# Shaping a minibinder against a DUF5615 protein

The target, a DUF5615 domain-containing protein from Hyphomicrobiales: MKFFIDECISPTLSQHLNQKGLHDAVHPRDRGRLRDPDHVVFARAIEEDRIIVTENADDFRKLASAVDLHPGLIILPSVARAEAQRLMDLVIAHLLETGGERPQDLLVNSVLAITIDGAIGIDPLP

The starting minibinder, 63 residues long: MSEEELKEAFEEYEEEIRGLSLREQAFEMKKFLFRLLRLQGGPSIEQVMRIFKKFKKKKGIKF

Co-folded model of the target and the binder:
């Protein structure tokens, strides 16, 4: 799966996801793109077919509702970097278990949120 | 993927989903277009955005 890790999340999450070549995660620090406005970040993630992973629900939900098509948005709680990795592993396991052949289809134009307790909700927004 | 190939795939799928409600048709078309986008040699995001906009206009979808 292809991810864009928001600037406010530690780049250790992208490093974790990229282990063993299983996923393709990028972080703005690794690209020298820190402090880009959220609308620029979102447009670029769409262009690259990347699911955005962020702690900033309010700003990114607004951006997602303003476009016709996006690959998905994942909202993590604000937690320590080891916990962010654990929660993201739970998200990916859920998508693989539920989505069968096409786990990414579950997130098209949708927002996934996970709580600190690991409870996952997926909201298909128009 | 050429514009002609995308148009043919789109029209074929549009016919398959015609029996659904407009909200369901929009949802299924979004998923279909992302599946095409992800194929080797698939359309660009710009092509997908344009054809989805035409779909919405043709169906009178405003959501």
């Amino acid at each position: 799966m292809k991810f864009f890790i928001d600037e406010c999340i530690s780049p250790t999450l992208s490093q974790h996801l990229n282990q063993k070549g299983l996923h393709d995660a990028v972080h703005p620090r690794d690209r020298g793109r820190l402090r880009d406005p959220d609308h620029v970040v979102f447009a670029r993630a769409i262009e690259e077919d990347r699911i955005i992973v962020t702690e900033n629900a309010d700003d990114f939900r607004k951006l997602a509702s303003a476009v016709d098509l996006h690959p998905g948005l994942i909202i993590l709680p604000s937690v320590a970097r080891a916990e962010a990795q654990r929660l993201m592993d739970l998200v990916i396991a859920h998508l693989l278990e539920t989505g069968g052949e096409r786990p990414q289809d579950l997130l098209v134009n949708s927002v996934l949120a996970i709580t600190i307790d690991g409870a996952i909700g997926i909201d298909p927004l128009p | 993927m050429s514009e002609e190939e995308l148009k043919e795939a789109f029209e074929e799928y549009e016919e398959e989903i015609r029996g659904l409600s407009l909200r369901e048709q929009a949802f299924e078309m979004k998923k279909f277009l992302f599946r095409l986008l992800r194929l080797q040699g698939g359309p660009s995001i710009e092509q997908v955005m344009r054809i989805f906009k035409k779909f919405k206009k043709k169906k009178g979808i405003k959501f």

The binder's second and third helices face a site formed largely by loops. The target offers nonpolar surface at I46, L69, P71 and V108, and acidic side chains at E47, D49, D68 and D105. From here on, residues belong to the binder unless marked as the target's.

All structures and outcomes here are computed, and none has been checked by experiment. Each trial mutates the incumbent, the best design so far, and is compared with it.

## Helix 3 and the target's acidic residues

In helix 3, E46 sits near the like charge of target E47. Does E46->I deserve priority when choosing binders to make? No, predicted binding falls sharply, and no reliable pose emerges. Removing a repulsion would ordinarily help, so the contacts do not explain this result.

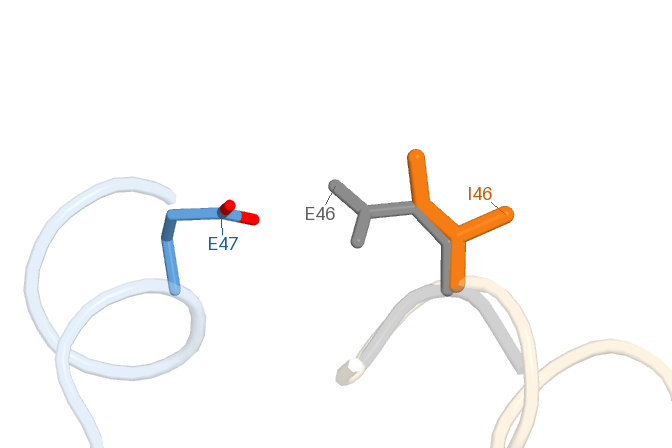
E46->I is overlaid on the incumbent's pose near target E47, with the old side chain gray, the new one orange and target residues blue. In every panel, a dashed line is a polar contact in that particular model; only those that persist from model to model count as bonds in the text.

F52, also in helix 3, rests against target D68 and L69. Is F52->E an upgrade? No, it is a predicted downgrade, with the binder's placement uncertain. Glutamate probably covers the leucine poorly and brings negative charge toward the aspartate.

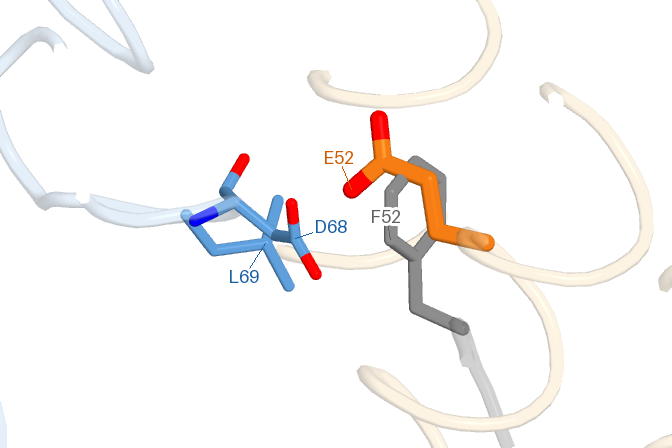
F52->E is shown beside target D68 and L69.

In helix 2, R35 forms a salt bridge with target D105 while touching the positively charged target R102. What becomes of binding with R35->V? It is predicted to be impaired, and the complex has no dependable arrangement. The salt bridge may be worth more than the neighbouring repulsion costs.

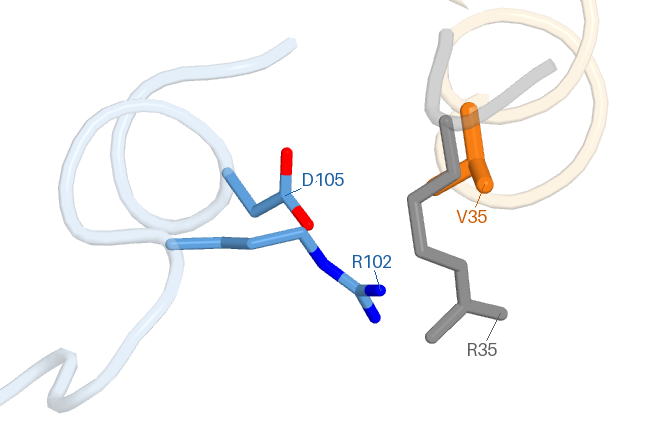
R35->V appears with target R102 and D105.

E46->T replaces the glutamate near target E47, while F52->Y adds a hydroxyl to the ring against target D68 and L69. How does the pair affect the favourability of binding? It drops steeply in the prediction, leaving no clear pose. Either mutation could be responsible.

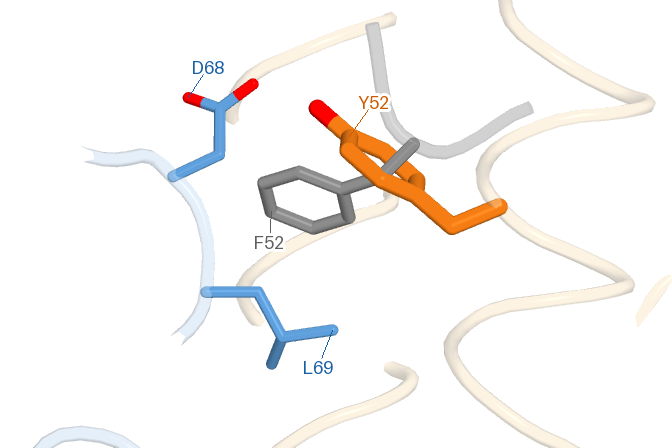
F52->Y is shown next to target D68 and L69.

R38 in helix 2 bridges to target D49 and D105 and touches target Q104, while L37 grazes target D49. Does binding go down when L37->N and R38->N join E46->Y and F52->K in helix 3? Yes, modelled binding goes far down, with no settled placement. Lost salt bridges and ring packing are plausible causes, but cannot be separated.

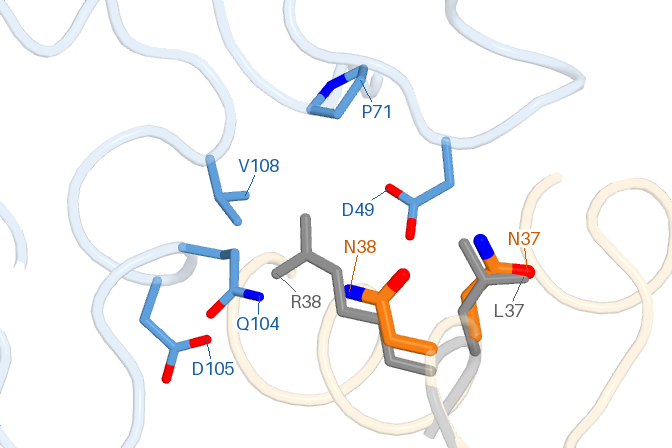
R38->N and L37->N are overlaid on the incumbent's pose near target D49, Q104 and D105.

I45 lies against target I46 and E47, with E46 nearby, while F27 in helix 2 brushes target P124 and V48 in helix 3 brushes target L69. Is combining F27->V, I45->L, E46->W and V48->I harmful or helpful? The prediction is harmful, and the pose is unresolved. The new side chains are all hydrophobic, which suggests that nonpolar character alone does not secure a fit.

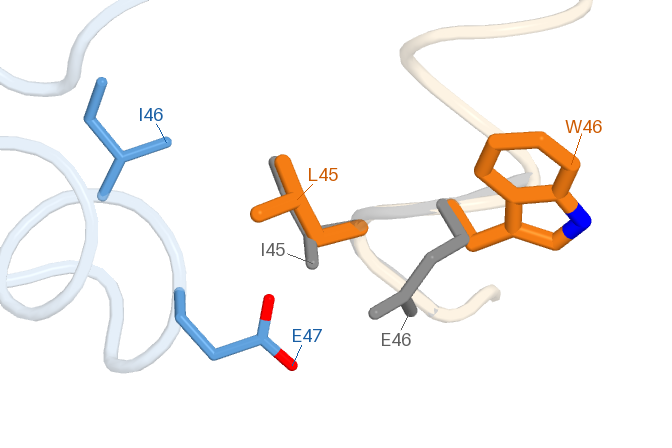
I45->L and E46->W are placed on the incumbent's pose beside target I46 and E47.

K31 in helix 2 touches target V108, R38 pairs with two target aspartates, and M49 meets target L69, which V48 only grazes. Should a design with K31->G, R38->E, V48->N and M49->A be prioritized? No, expected binding falls heavily, and no trustworthy pose remains. Charge reversal, lost packing and a helix-loosening glycine could all contribute. The starting design remains the incumbent.

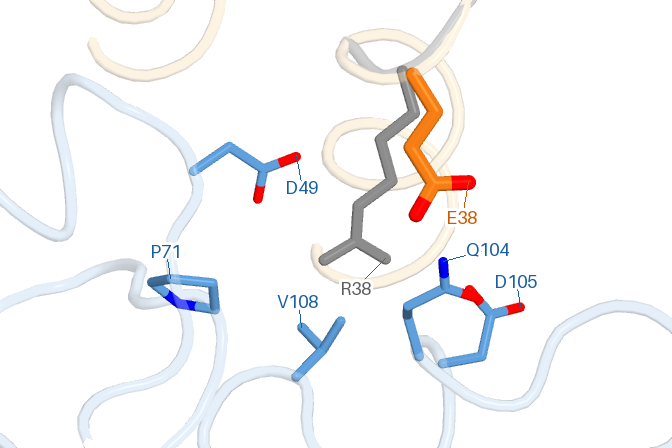
R38->E is overlaid on the incumbent's pose near target D49, Q104 and D105.

## The loops around target D49, L69 and V108

K30 in helix 2 lies against target L69 and N109. Is K30->R an upgrade? Yes, it is a large predicted upgrade, and this design becomes the incumbent. R30 keeps both contacts and adds a hydrogen bond to the backbone of target D68, while V48 now settles onto target L69. Arginine carries the same charge as lysine, so its longer reach and additional hydrogen bond donors probably make the difference.

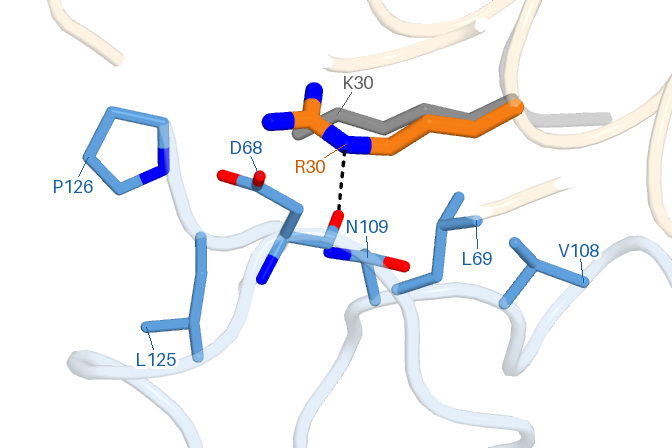
K30->R is shown among target D68, L69 and N109.

In this incumbent, R38 forms a salt bridge with target D49 and leans on target Q104. How does binding fare with R38->T alone? It is severely impaired in the model, with no credible pose. Short, neutral threonine presumably cannot replace arginine's reach or charge, a reading consistent with the earlier asparagine and glutamate variants.

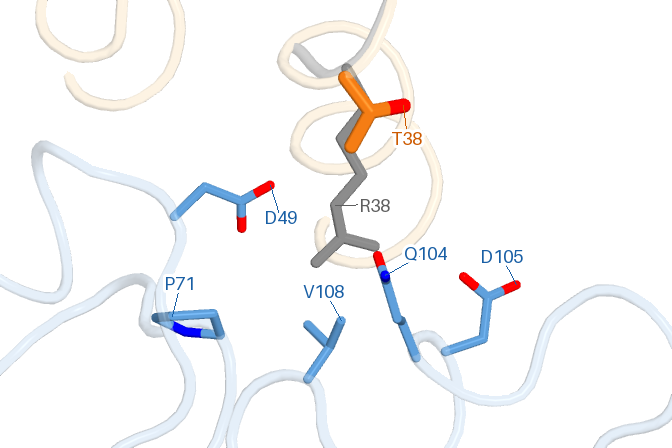
R38->T is set on the incumbent's pose beside target D49, Q104 and D105.

F52 still covers target D68 and L69. What does F52->Y, now by itself, do to the favourability of binding? Computed favourability falls greatly. Y52 keeps only target L69, and the binder shifts. R30 loses its backbone hydrogen bond, F27 leaves target P124, and K31 leaves target V108. The site seems to accommodate polar groups poorly, with a single hydroxyl unsettling contacts on the neighbouring helix.

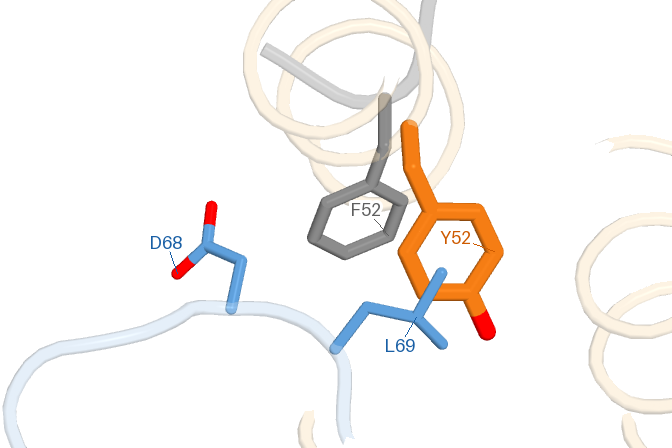
F52->Y appears against target D68 and L69.

F27 now touches target N109 and P124, and R30 bonds to the backbone of target D68. Does binding go down with F27->L and the reversion R30->K? Yes, it is predicted to weaken. L27 makes no lasting contact, K30 keeps its packing without the hydrogen bond, and V48 loosens from target L69. This supports a role for arginine at 30, although losing the ring may matter too.

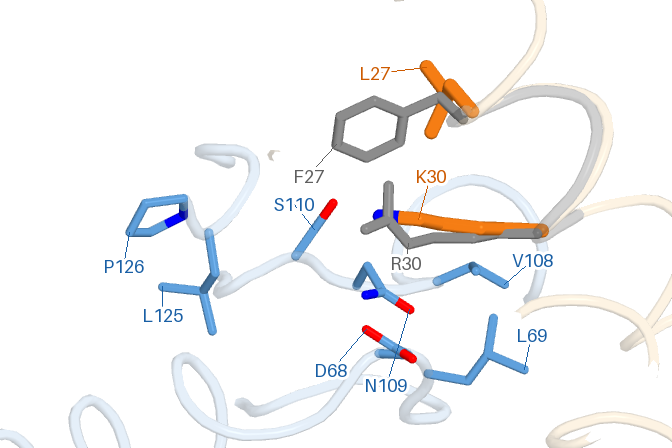
R30->K and F27->L are shown with target D68, L69, V108 and N109.

## Target I46 and the binder's tail

K31 contacts target D105 and V108, I45 and E46 sit by target E47, and the terminal F63 rests on target P126. Do K31->M, I45->E, E46->D and F63->R together harm or help the complex? They are predicted to be very harmful, and the binder finds no definite position. Added negative charge near target E47 and lost nonpolar contacts are both possible reasons.

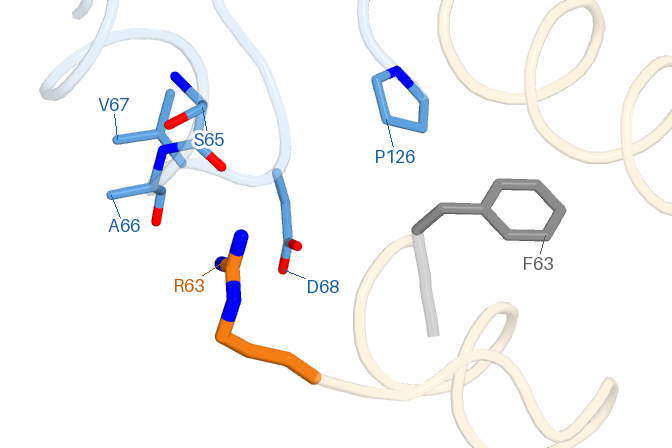
F63->R is overlaid on the incumbent's pose near target D68 and P126.

R30 holds the backbone of target D68, R35 pairs with target D105, I45 meets target I46 and E47, and F63 touches target P126. Is the set R30->Q, R35->H, I45->Y and F63->L worth prioritizing? No, predicted binding falls a long way, and the pose is indeterminate. Giving up two arginines on an acidic surface is a likely contributor, though the trial does not isolate it.

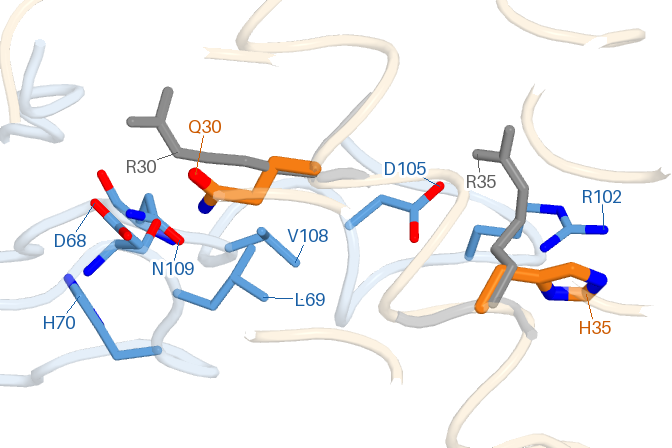
R30->Q and R35->H are placed on the incumbent's pose near target D68, L69, R102 and D105.

Q40 sits in a loop without steady target contact, while I45 touches target I46 and E47. Is Q40->P with I45->M an upgrade? Yes, modelled binding improves, and both mutations pass into the incumbent. M45 contacts just target I46, E46 is no longer close to target E47, and P40 stays off the target. Flexible methionine may fit better, or proline may stiffen the loop usefully, but neither can take sole credit.

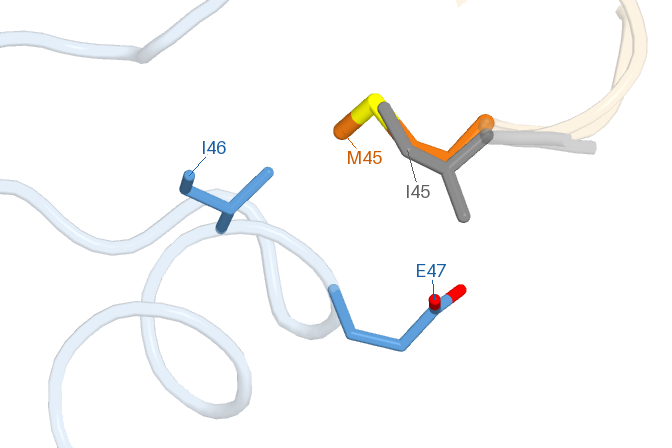
I45->M is shown beside target I46 and E47.

## Along helix 2

F27 lies on target N109 and P124, K31 on target D105 and V108, and V48 on target L69, while E15 in helix 1 has no stable target contact. What is the outcome of E15->A, F27->Q, K31->R and V48->M? Predicted binding improves, and all four are carried forward. Q27 hydrogen bonds to the backbone of target V108, and R31 to that of target D105 while retaining lysine's packing. M48 still meets target L69, and A15 stays clear. The two new bonds offer a plausible explanation, though neither is tested alone.

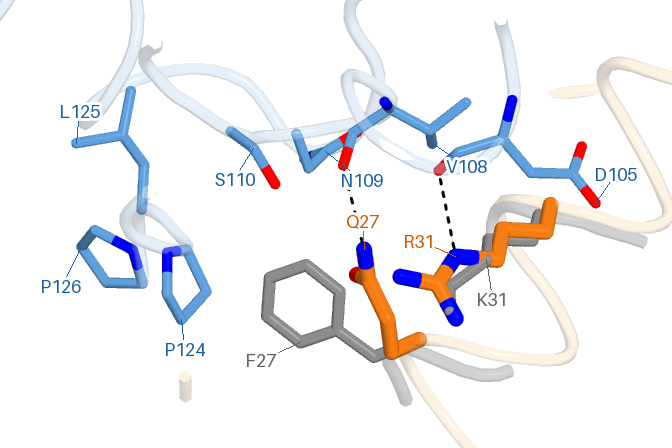
F27->Q and K31->R appear with target D105, V108, N109 and P124.

R31 now bonds to the backbone of target D105, L37 touches target D49, K56 in helix 3 forms a salt bridge with target D68, and F63 skims target P126. How do R31->D, L37->K, K56->T and F63->G affect the favourability of binding? It plunges in the prediction, with no convincing pose. Reversing one positive charge and removing another beside target aspartates may outweigh anything the new lysine offers. The incumbent stands.

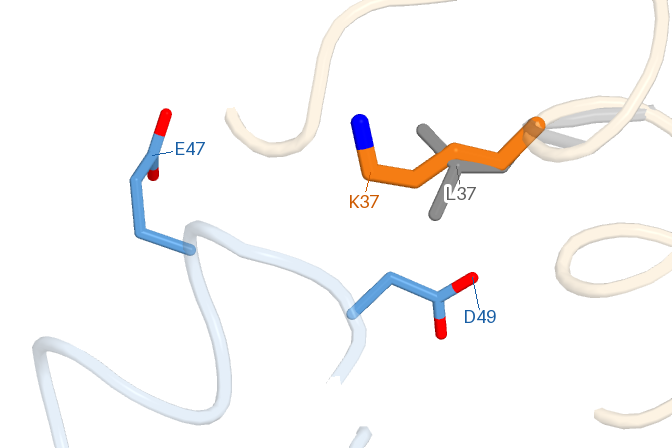
L37->K is overlaid on the incumbent's pose near target E47 and D49.

## The whole interface

The best design carries E15->A, F27->Q, K30->R, K31->R, Q40->P, I45->M and V48->M, and is predicted to bind far better than the start.

Its sequence is: MSEEELKEAFEEYEAEIRGLSLREQAQEMRRFLFRLLRLPGGPSMEQMMRIFKKFKKKKGIKF

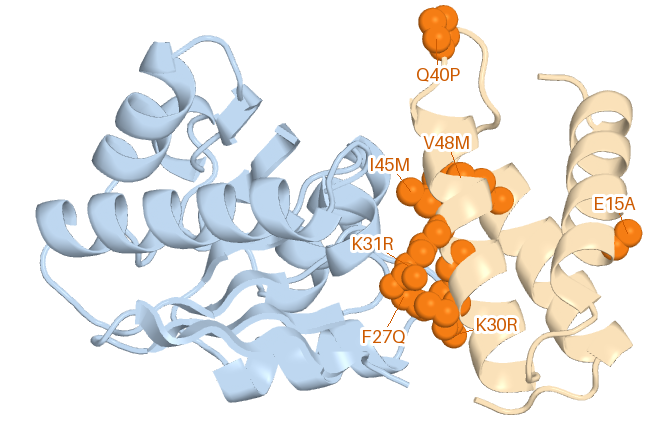
The final complex shows the target in pale blue and the binder in pale orange, with side chains that differ from the start as orange spheres.

On helix 2, the predictions favor long, positive side chains that donate hydrogen bonds. Single mutations support arginine at 30, reaching the backbone of target D68, and at 35 and 38, pairing with target D105 and D49 respectively. Q27 and R31 add further backbone bonds, though their support comes from a combined change.

Around target L69, the predictions favor nonpolar packing, with phenylalanine at 52 and methionine at 48, joined by methionine at 45 against target I46. Both methionines arrive alongside other mutations. F34, never mutated, spans target L69, H70, P71 and V108, while L37 touches target D49 and K56 supplies a salt bridge to target D68.

The predictions argue against shortening the interface arginines, introducing acids opposite the target's acids, or putting a polar group at 52, even tyrosine's hydroxyl. They also favor leaving E46 alone: despite its apparent repulsion in the starting design, every variant that replaces it fares worse.